User: The target is a DUF1844 domain-containing protein from Deferribacter: MDEKSYFETLFFSLVTTFETNALIAMGKISNPVTGKLEKDLDAAKMNIDILRMIKDRTKNNLSEKEEKHLTAAITNLELNYVEELKLNGKS

The starting design is a 65-residue minibinder: MSDSEDSASRRRLLEIFRGIADDLQRSLDEYERDYADHGSSGKAVIAPMRPALRKLRAFIRLLEA

Here is the predicted structure of the unmutated complex.
Amino acid sequence: MDEKSYFETLFFSLVTTFETNALIAMGKISNPVTGKLEKDLDAAKMNIDILRMIKDRTKNNLSEKEEKHLTAAITNLELNYVEELKLNGKS
Amino acid sequence: MSDSEDSASRRRLLEIFRGIADDLQRSLDEYERDYADHGSSGKAVIAPMRPALRKLRAFIRLLEA
């Protein structure tokens, strides 16, 4: 694996970590500690905001592939978050 | 030239990720110190962020190499 591909793989792994944390916090994936679907929308927001901060700070310093992946992840999480806000009193 | 441009881009990313790691570490330290004051929401934020920070630090070390 060349150096660029290795860094790219680690960057994707980092993004996936925060993305997974947000999905767990939105109850889309079971909490691996409890084994239950739990919701903590403040925690979800925190993880999404971290990804947005990463995107802002890395602007113009990522490959096109890395930037597209990060943008897609944030967009998907933000859509899920808005949906959860709408369902907060109903679910 | 392309190696030089890659090295400059890698150095910029390193500085950016160091800043991000410092901010995240500070936030985690604050949540850990004030854990009781944050209740269950604090636990949910802290627990998943530790593995994330470890991955970020590993990423930074690879950029440093």

Where does it sit?

Advisor: Its two helices cover a mostly helical site with a hydrophobic core that includes target F7, L10, F11, L14, F18, I50 and I54. Helix 1 also forms salt bridges with target E3, K4 and R57. All structures and binding effects here are a model's predictions, presumably reasonable but not measured.

User: Binder E5, in helix 1, has no lasting target contact. How does E5S alter the interaction?

Advisor: The predicted interaction is essentially unaltered. Serine makes no steady contact either, and the mutation is not kept.

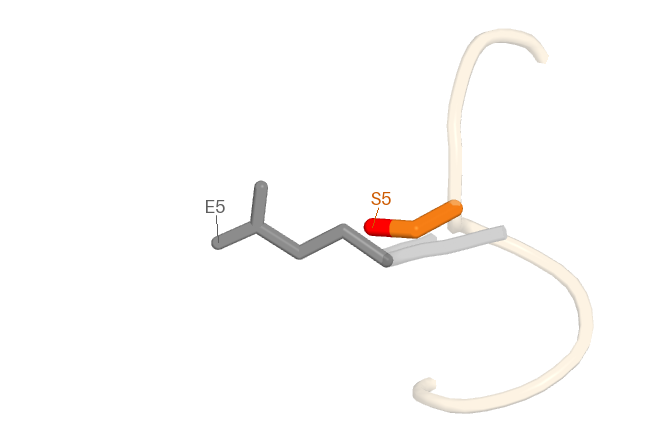
E5S, with no target residue near enough to draw; close-ups show old side chains in gray, new ones in orange and target residues in blue. Here and below, any dashes link polar atoms that lie close in one sampled model; the text follows the consensus of the predictions, so the two can differ.

User: Binder M1, in the terminal loop, also lacks a steady partner. Does M1S make the association less stable?

Advisor: No, it is predicted to become more stable. Serine does not engage the target either, so the contacts don't explain the gain. This design becomes the parent sequence.

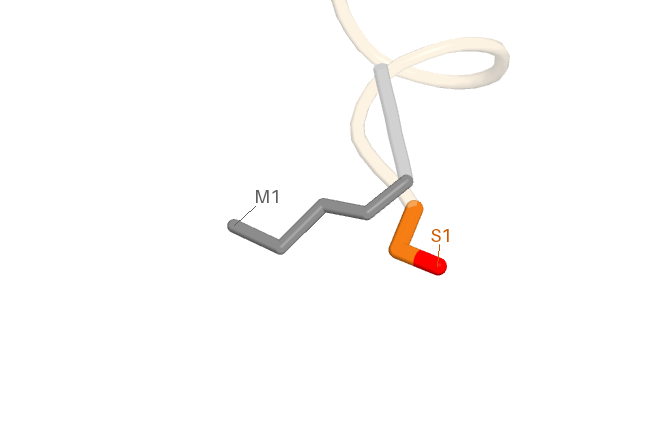
M1S, with no target residue close enough to show.

User: Binder I20 in helix 1 rests against target M53, I54 and R57. In helix 2, A52 meets target T17 and K55 grazes target L10. Which way does affinity move with I20T+A52Q+K55Y?

Advisor: Sharply downward in the prediction, so the parent sequence stays. The binder can no longer be placed reliably. A smaller, polar residue at 20 may weaken the hydrophobic packing, but no single mutation can be blamed.

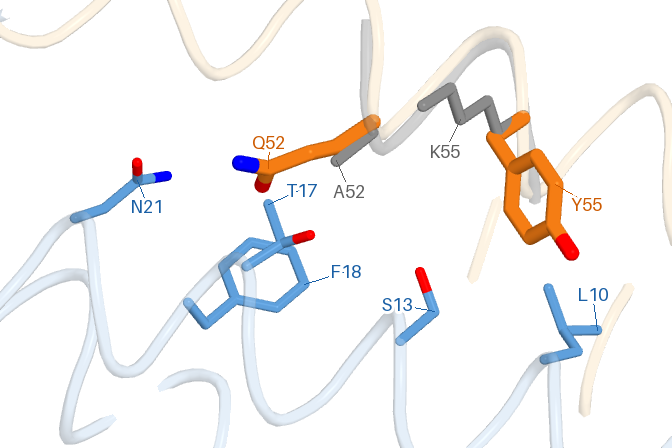
A52Q and K55Y, shown with target L10, S13, T17, F18 and N21.

User: In helix 1, S9 has no steady contact and D23 pairs with target R57, while F59 in helix 2 lies against target L10. What is expected of S9R+D23E+F59V?

Advisor: Binding is predicted to improve, and all three are carried forward. R9 reaches target N61, E23 keeps the salt bridge, and V59 touches target F7 and L10. Binder L62 also gains target F7. The smaller valine may let helix 2 settle closer, though the credit cannot be divided.

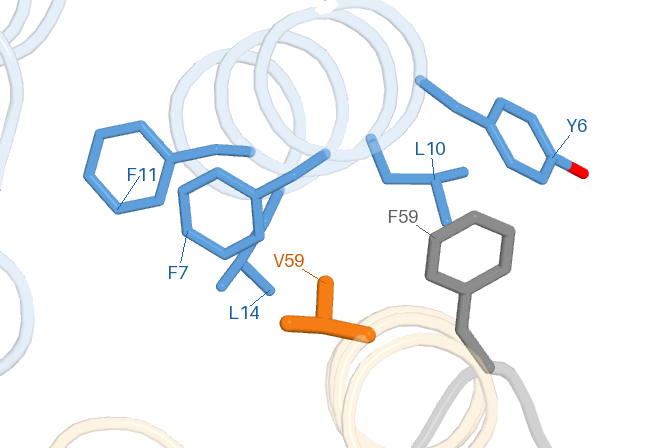
F59V among target Y6, F7, L10, F11 and L14.

User: Binder I16, in helix 1, sits against target R57 and T58. Would I16M bind any differently?

Advisor: Yes, far more weakly by prediction, so I16 stays. Methionine keeps both partners and adds target N61, but binder L13 loses target T58 and N61, and binder F17 loses target F11. The longer side chain may disturb its neighbours' packing.

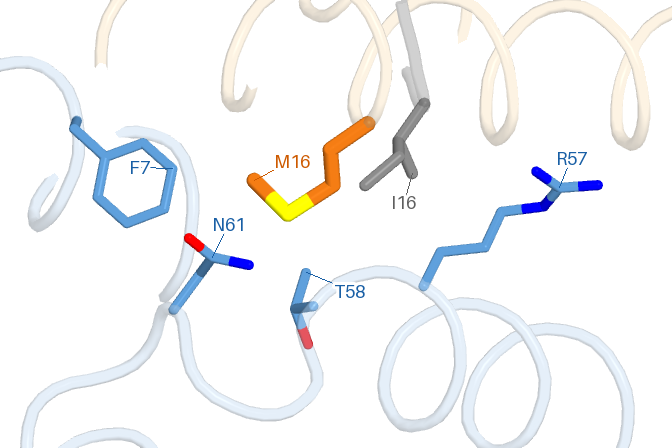
I16M with target F7, R57, T58 and N61.

User: Binder G19, in helix 1, only brushes target R57. What does G19E do to the interaction?

Advisor: It leaves the modelled interaction about the same and is not adopted. Glutamate forms a salt bridge with target R57, perhaps adding little because binder E23 already pairs with that arginine.

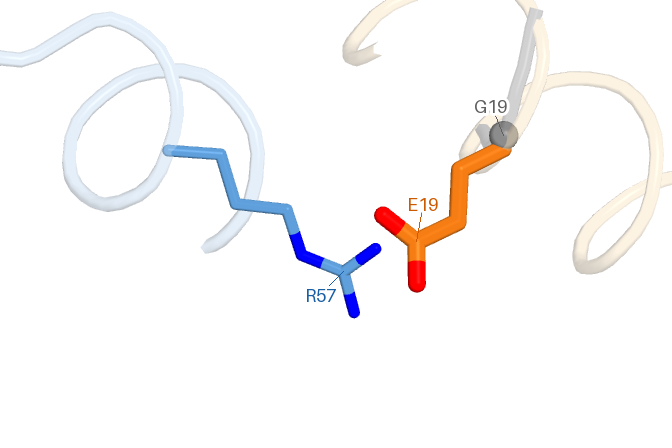
G19E beside target R57.

User: Binder L56, in helix 2, contacts target L14. Does L56V destabilize the association?

Advisor: No, computed stability is about the same, and L56 remains. Valine still reaches target L14, with some contacts traded elsewhere, so a smaller hydrophobic residue seems adequate here.

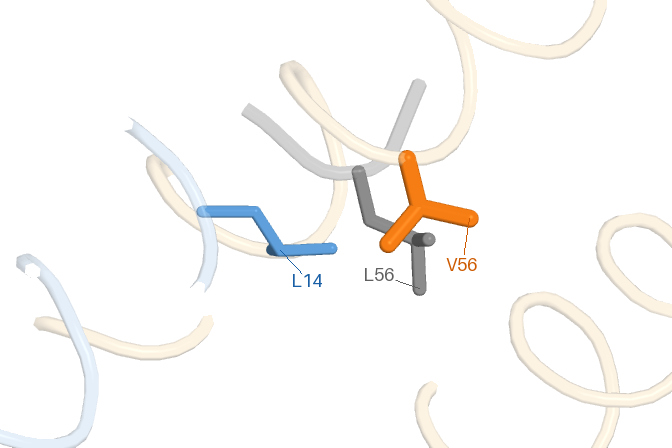
L56V beside target L14.

User: Binder I46, in helix 2, has no regular partner. Where does I46M take the affinity?

Advisor: Predicted affinity stays put, as does the parent sequence. The new methionine touches the target's own M46, a contact that may be too peripheral to matter.

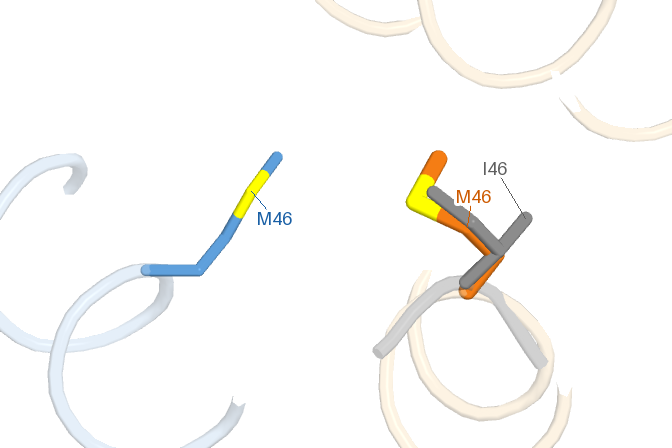
Binder mutation I46M beside target M46.

User: Binder R12, in helix 1, hydrogen-bonds to target N61. How should R12M compare with the parent sequence?

Advisor: Binding is expected to be impaired, so R12 is retained. Methionine only grazes target N61, and the binder shifts, parting its L13 from target T58 and N61 and its F17 from target F11. The hydrogen bond probably helps position this helix.

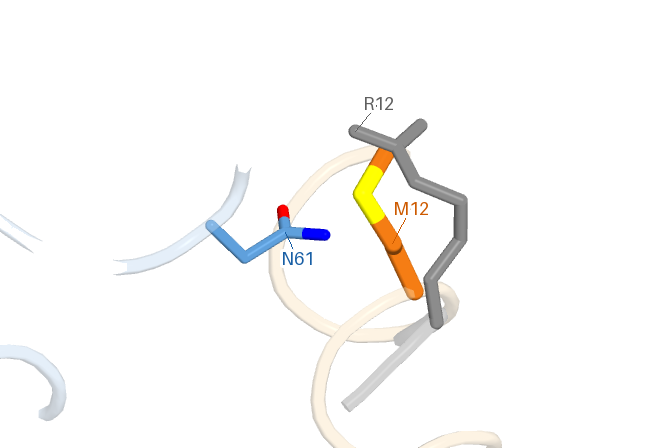
R12M beside target N61.

User: Binder L63, near the end of helix 2, leans on target F7. Would L63V change binding?

Advisor: Yes, it is predicted to weaken, and the mutation is dropped. Valine touches target E3 and F7, but the pose shifts and binder L13 and F17 lose the same contacts as with R12M. Leucine's reach may let it meet target F7 without pulling helix 1 out of place.

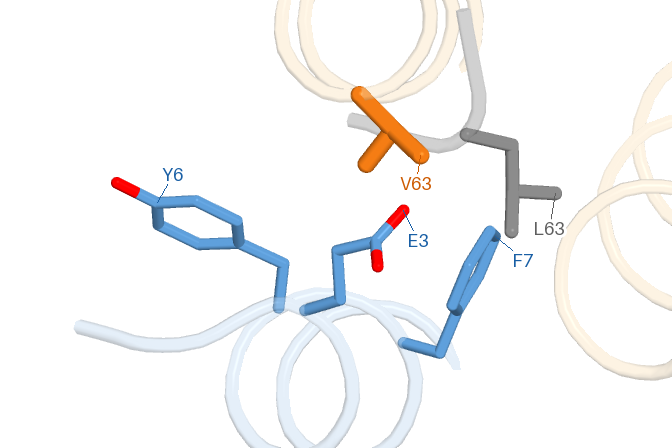
L63V with target E3, Y6 and F7.

User: Binder A52, in helix 2, now lies against target F18. How does A52Y affect the interaction?

Advisor: The predicted interaction is much the same, so A52 stays. Tyrosine covers target L14, T17 and F18 and hydrogen-bonds to target S13 and the backbone of target L14. However, the binder shifts, and its L13 and F17 lose target T58, which may cancel the gain.

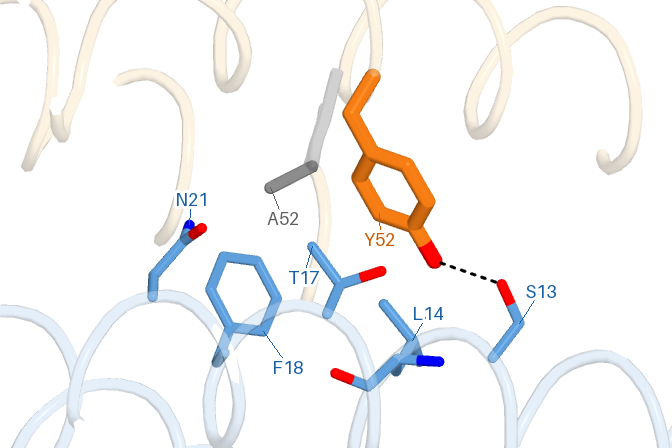
A52Y among target S13, L14, T17, F18 and N21.

User: Binder P48, in helix 2, scarcely reaches target N21. Is the association less stable with P48T?

Advisor: No, it is modelled as more stable, and this becomes the parent sequence. T48 rests against target N21 and P32, with a backbone hydrogen bond to N21. Binder S40 and S41 gain hydrogen bonds to target E38 and D40, and binder K43 meets target V33. Removing the rigid proline plausibly lets this end of the helix engage the target's loop.

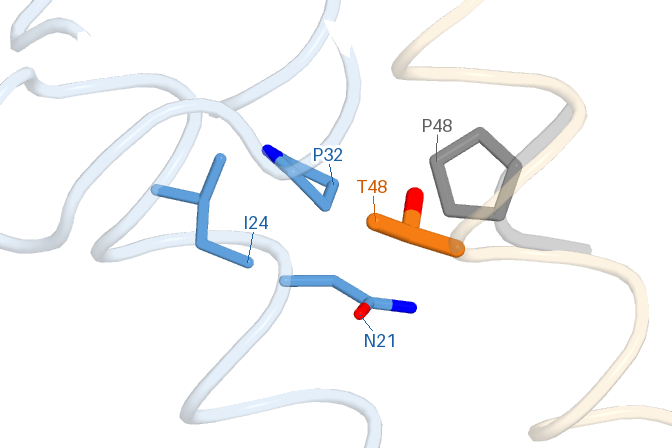
P48T with target N21, I24 and P32.

User: Binder S2 has no steady contact, K55 now hydrogen-bonds to target S13 and touches target L14, and V59 meets target F7 and L10. Which way does affinity go with S2N+K55A+V59Y?

Advisor: Essentially nowhere in the prediction, and none is kept. N2 has no steady partner, A55 skims target L14 and T17, and Y59 lies against target L10, F11 and L14. In the shifted pose, binder F17 trades target F7 for target L14 and I54, and binder D6 loses its salt bridge to target K4. Gains and losses may balance.

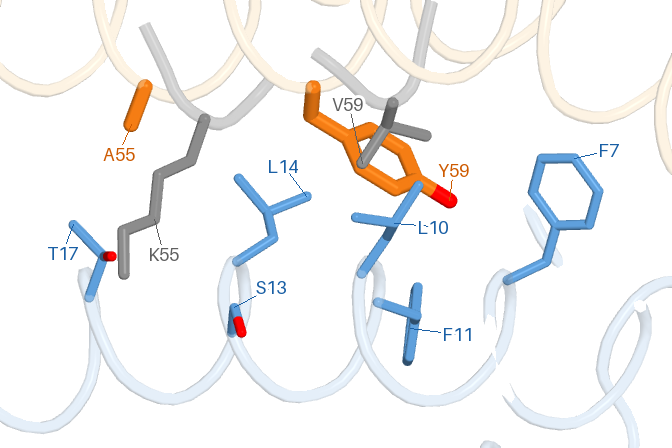
V59Y and K55A with target F7, L10, F11, S13, L14 and T17.

User: With binder V59 again on target F7 and L10, what is expected of V59Y alone?

Advisor: Predicted binding is greatly impaired, so V59 stays. Tyrosine contacts target Y6 and L10, while binder F17 loses target T58 and binder T48 loses its hydrogen bond. The ring may fit poorly unless the binder repositions, which the accompanying mutations, more plausibly nearby K55A, may have allowed in the previous design.

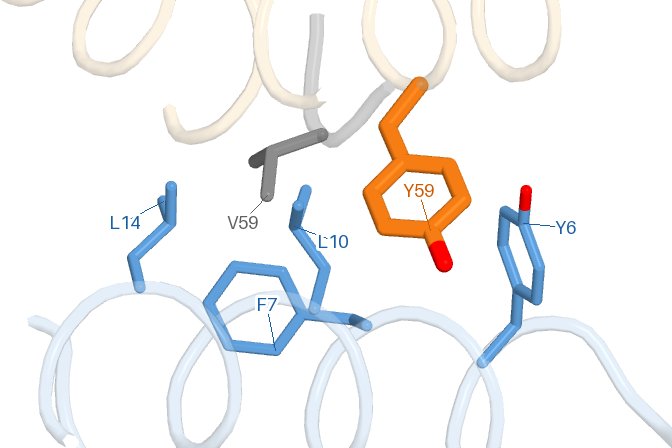
V59Y with target Y6, F7, L10 and L14.

User: Binder K55, in helix 2, engages target S13 and L14. Would K55D bind differently?

Advisor: Yes, more weakly according to the prediction, and it is set aside. Aspartate holds no steady contact, and binder R9 and K43 lose target N61 and V33. A short, negatively charged side chain may be ill suited beside the hydrophobic target L14.

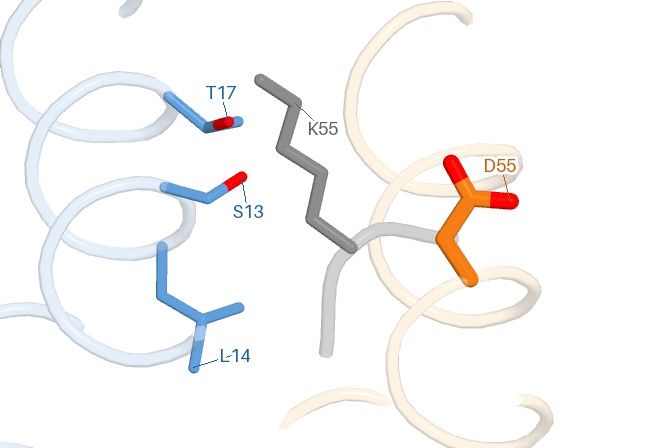
K55D with target S13, L14 and T17.

User: Binder E15, in helix 1, has no consistent partner. How does E15V alter the interaction?

Advisor: The computed interaction is about unchanged, and E15 remains. Valine also stays off the target, which probably explains the indifference.

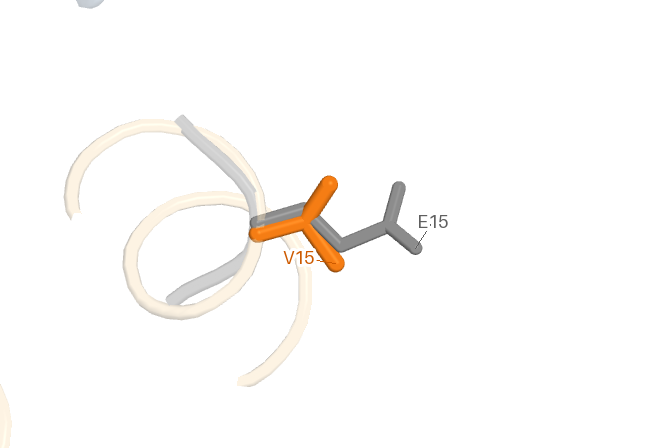
E15V, with no target residue within drawing distance.

User: Back at binder K55, with its hydrogen bond to target S13 and contact with target L14, does K55A make the association less stable?

Advisor: No, predicted stability is similar, and the parent sequence stands. Alanine gives up the hydrogen bond but still touches target L14. That suggests the bond is dispensable, and that aspartate's penalty comes from its charge or the lost nonpolar contact.

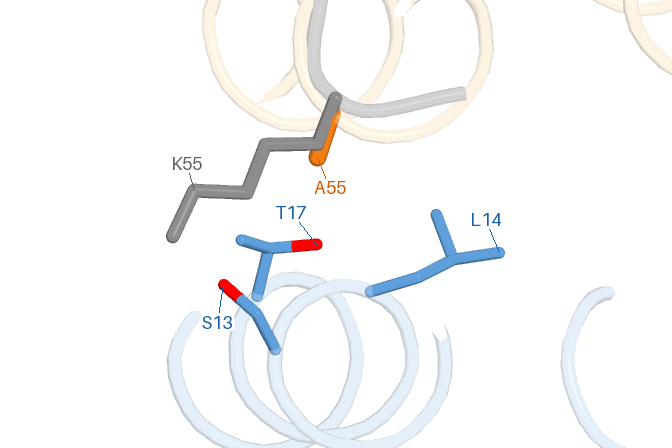
K55A with target S13, L14 and T17.

User: Which design is best overall?

Advisor: The one carrying M1S+S9R+D23E+P48T+F59V, which has a confidently modelled interface and is predicted to bind far better than the start: SSDSEDSARRRRLLEIFRGIADELQRSLDEYERDYADHGSSGKAVIATMRPALRKLRAVIRLLEA

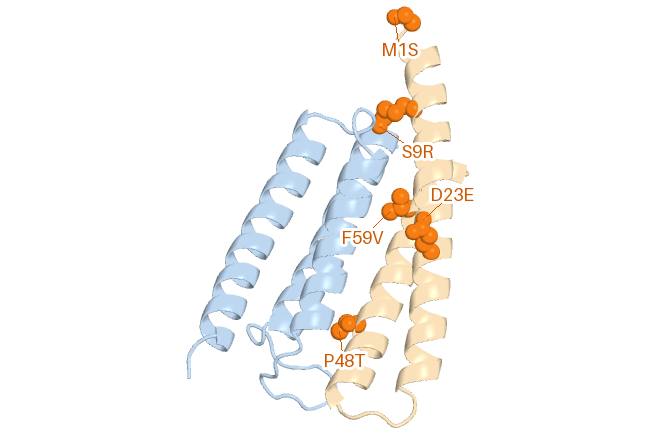
The final complex, with the target pale blue, the binder pale orange and side chains that differ from the start as orange spheres.

User: What does this target want from a binder?

Advisor: The predictions favor a hydrophobic face built from binder L13, I16, F17, I20 and L24 on helix 1 and M49, L56, V59, L62 and L63 on helix 2. Shape matters: isoleucine is preferred to methionine at 16, leucine to valine at 63, and valine to a lone tyrosine substitution at 59. Several designs with weaker predicted binding separate binder F17 from target F11, so that contact looks worth protecting.

Around this face, they favor arginine at 12 for target N61 and threonine over proline at 48, near the target's loop. The best design also keeps an acid at 23 for target R57. Binder position 52 tolerates tyrosine, 55 alanine and 56 valine. They disfavor aspartate at 55 and the combination I20T+A52Q+K55Y, while extra contacts at 19, 46 or 52 bring no predicted gain.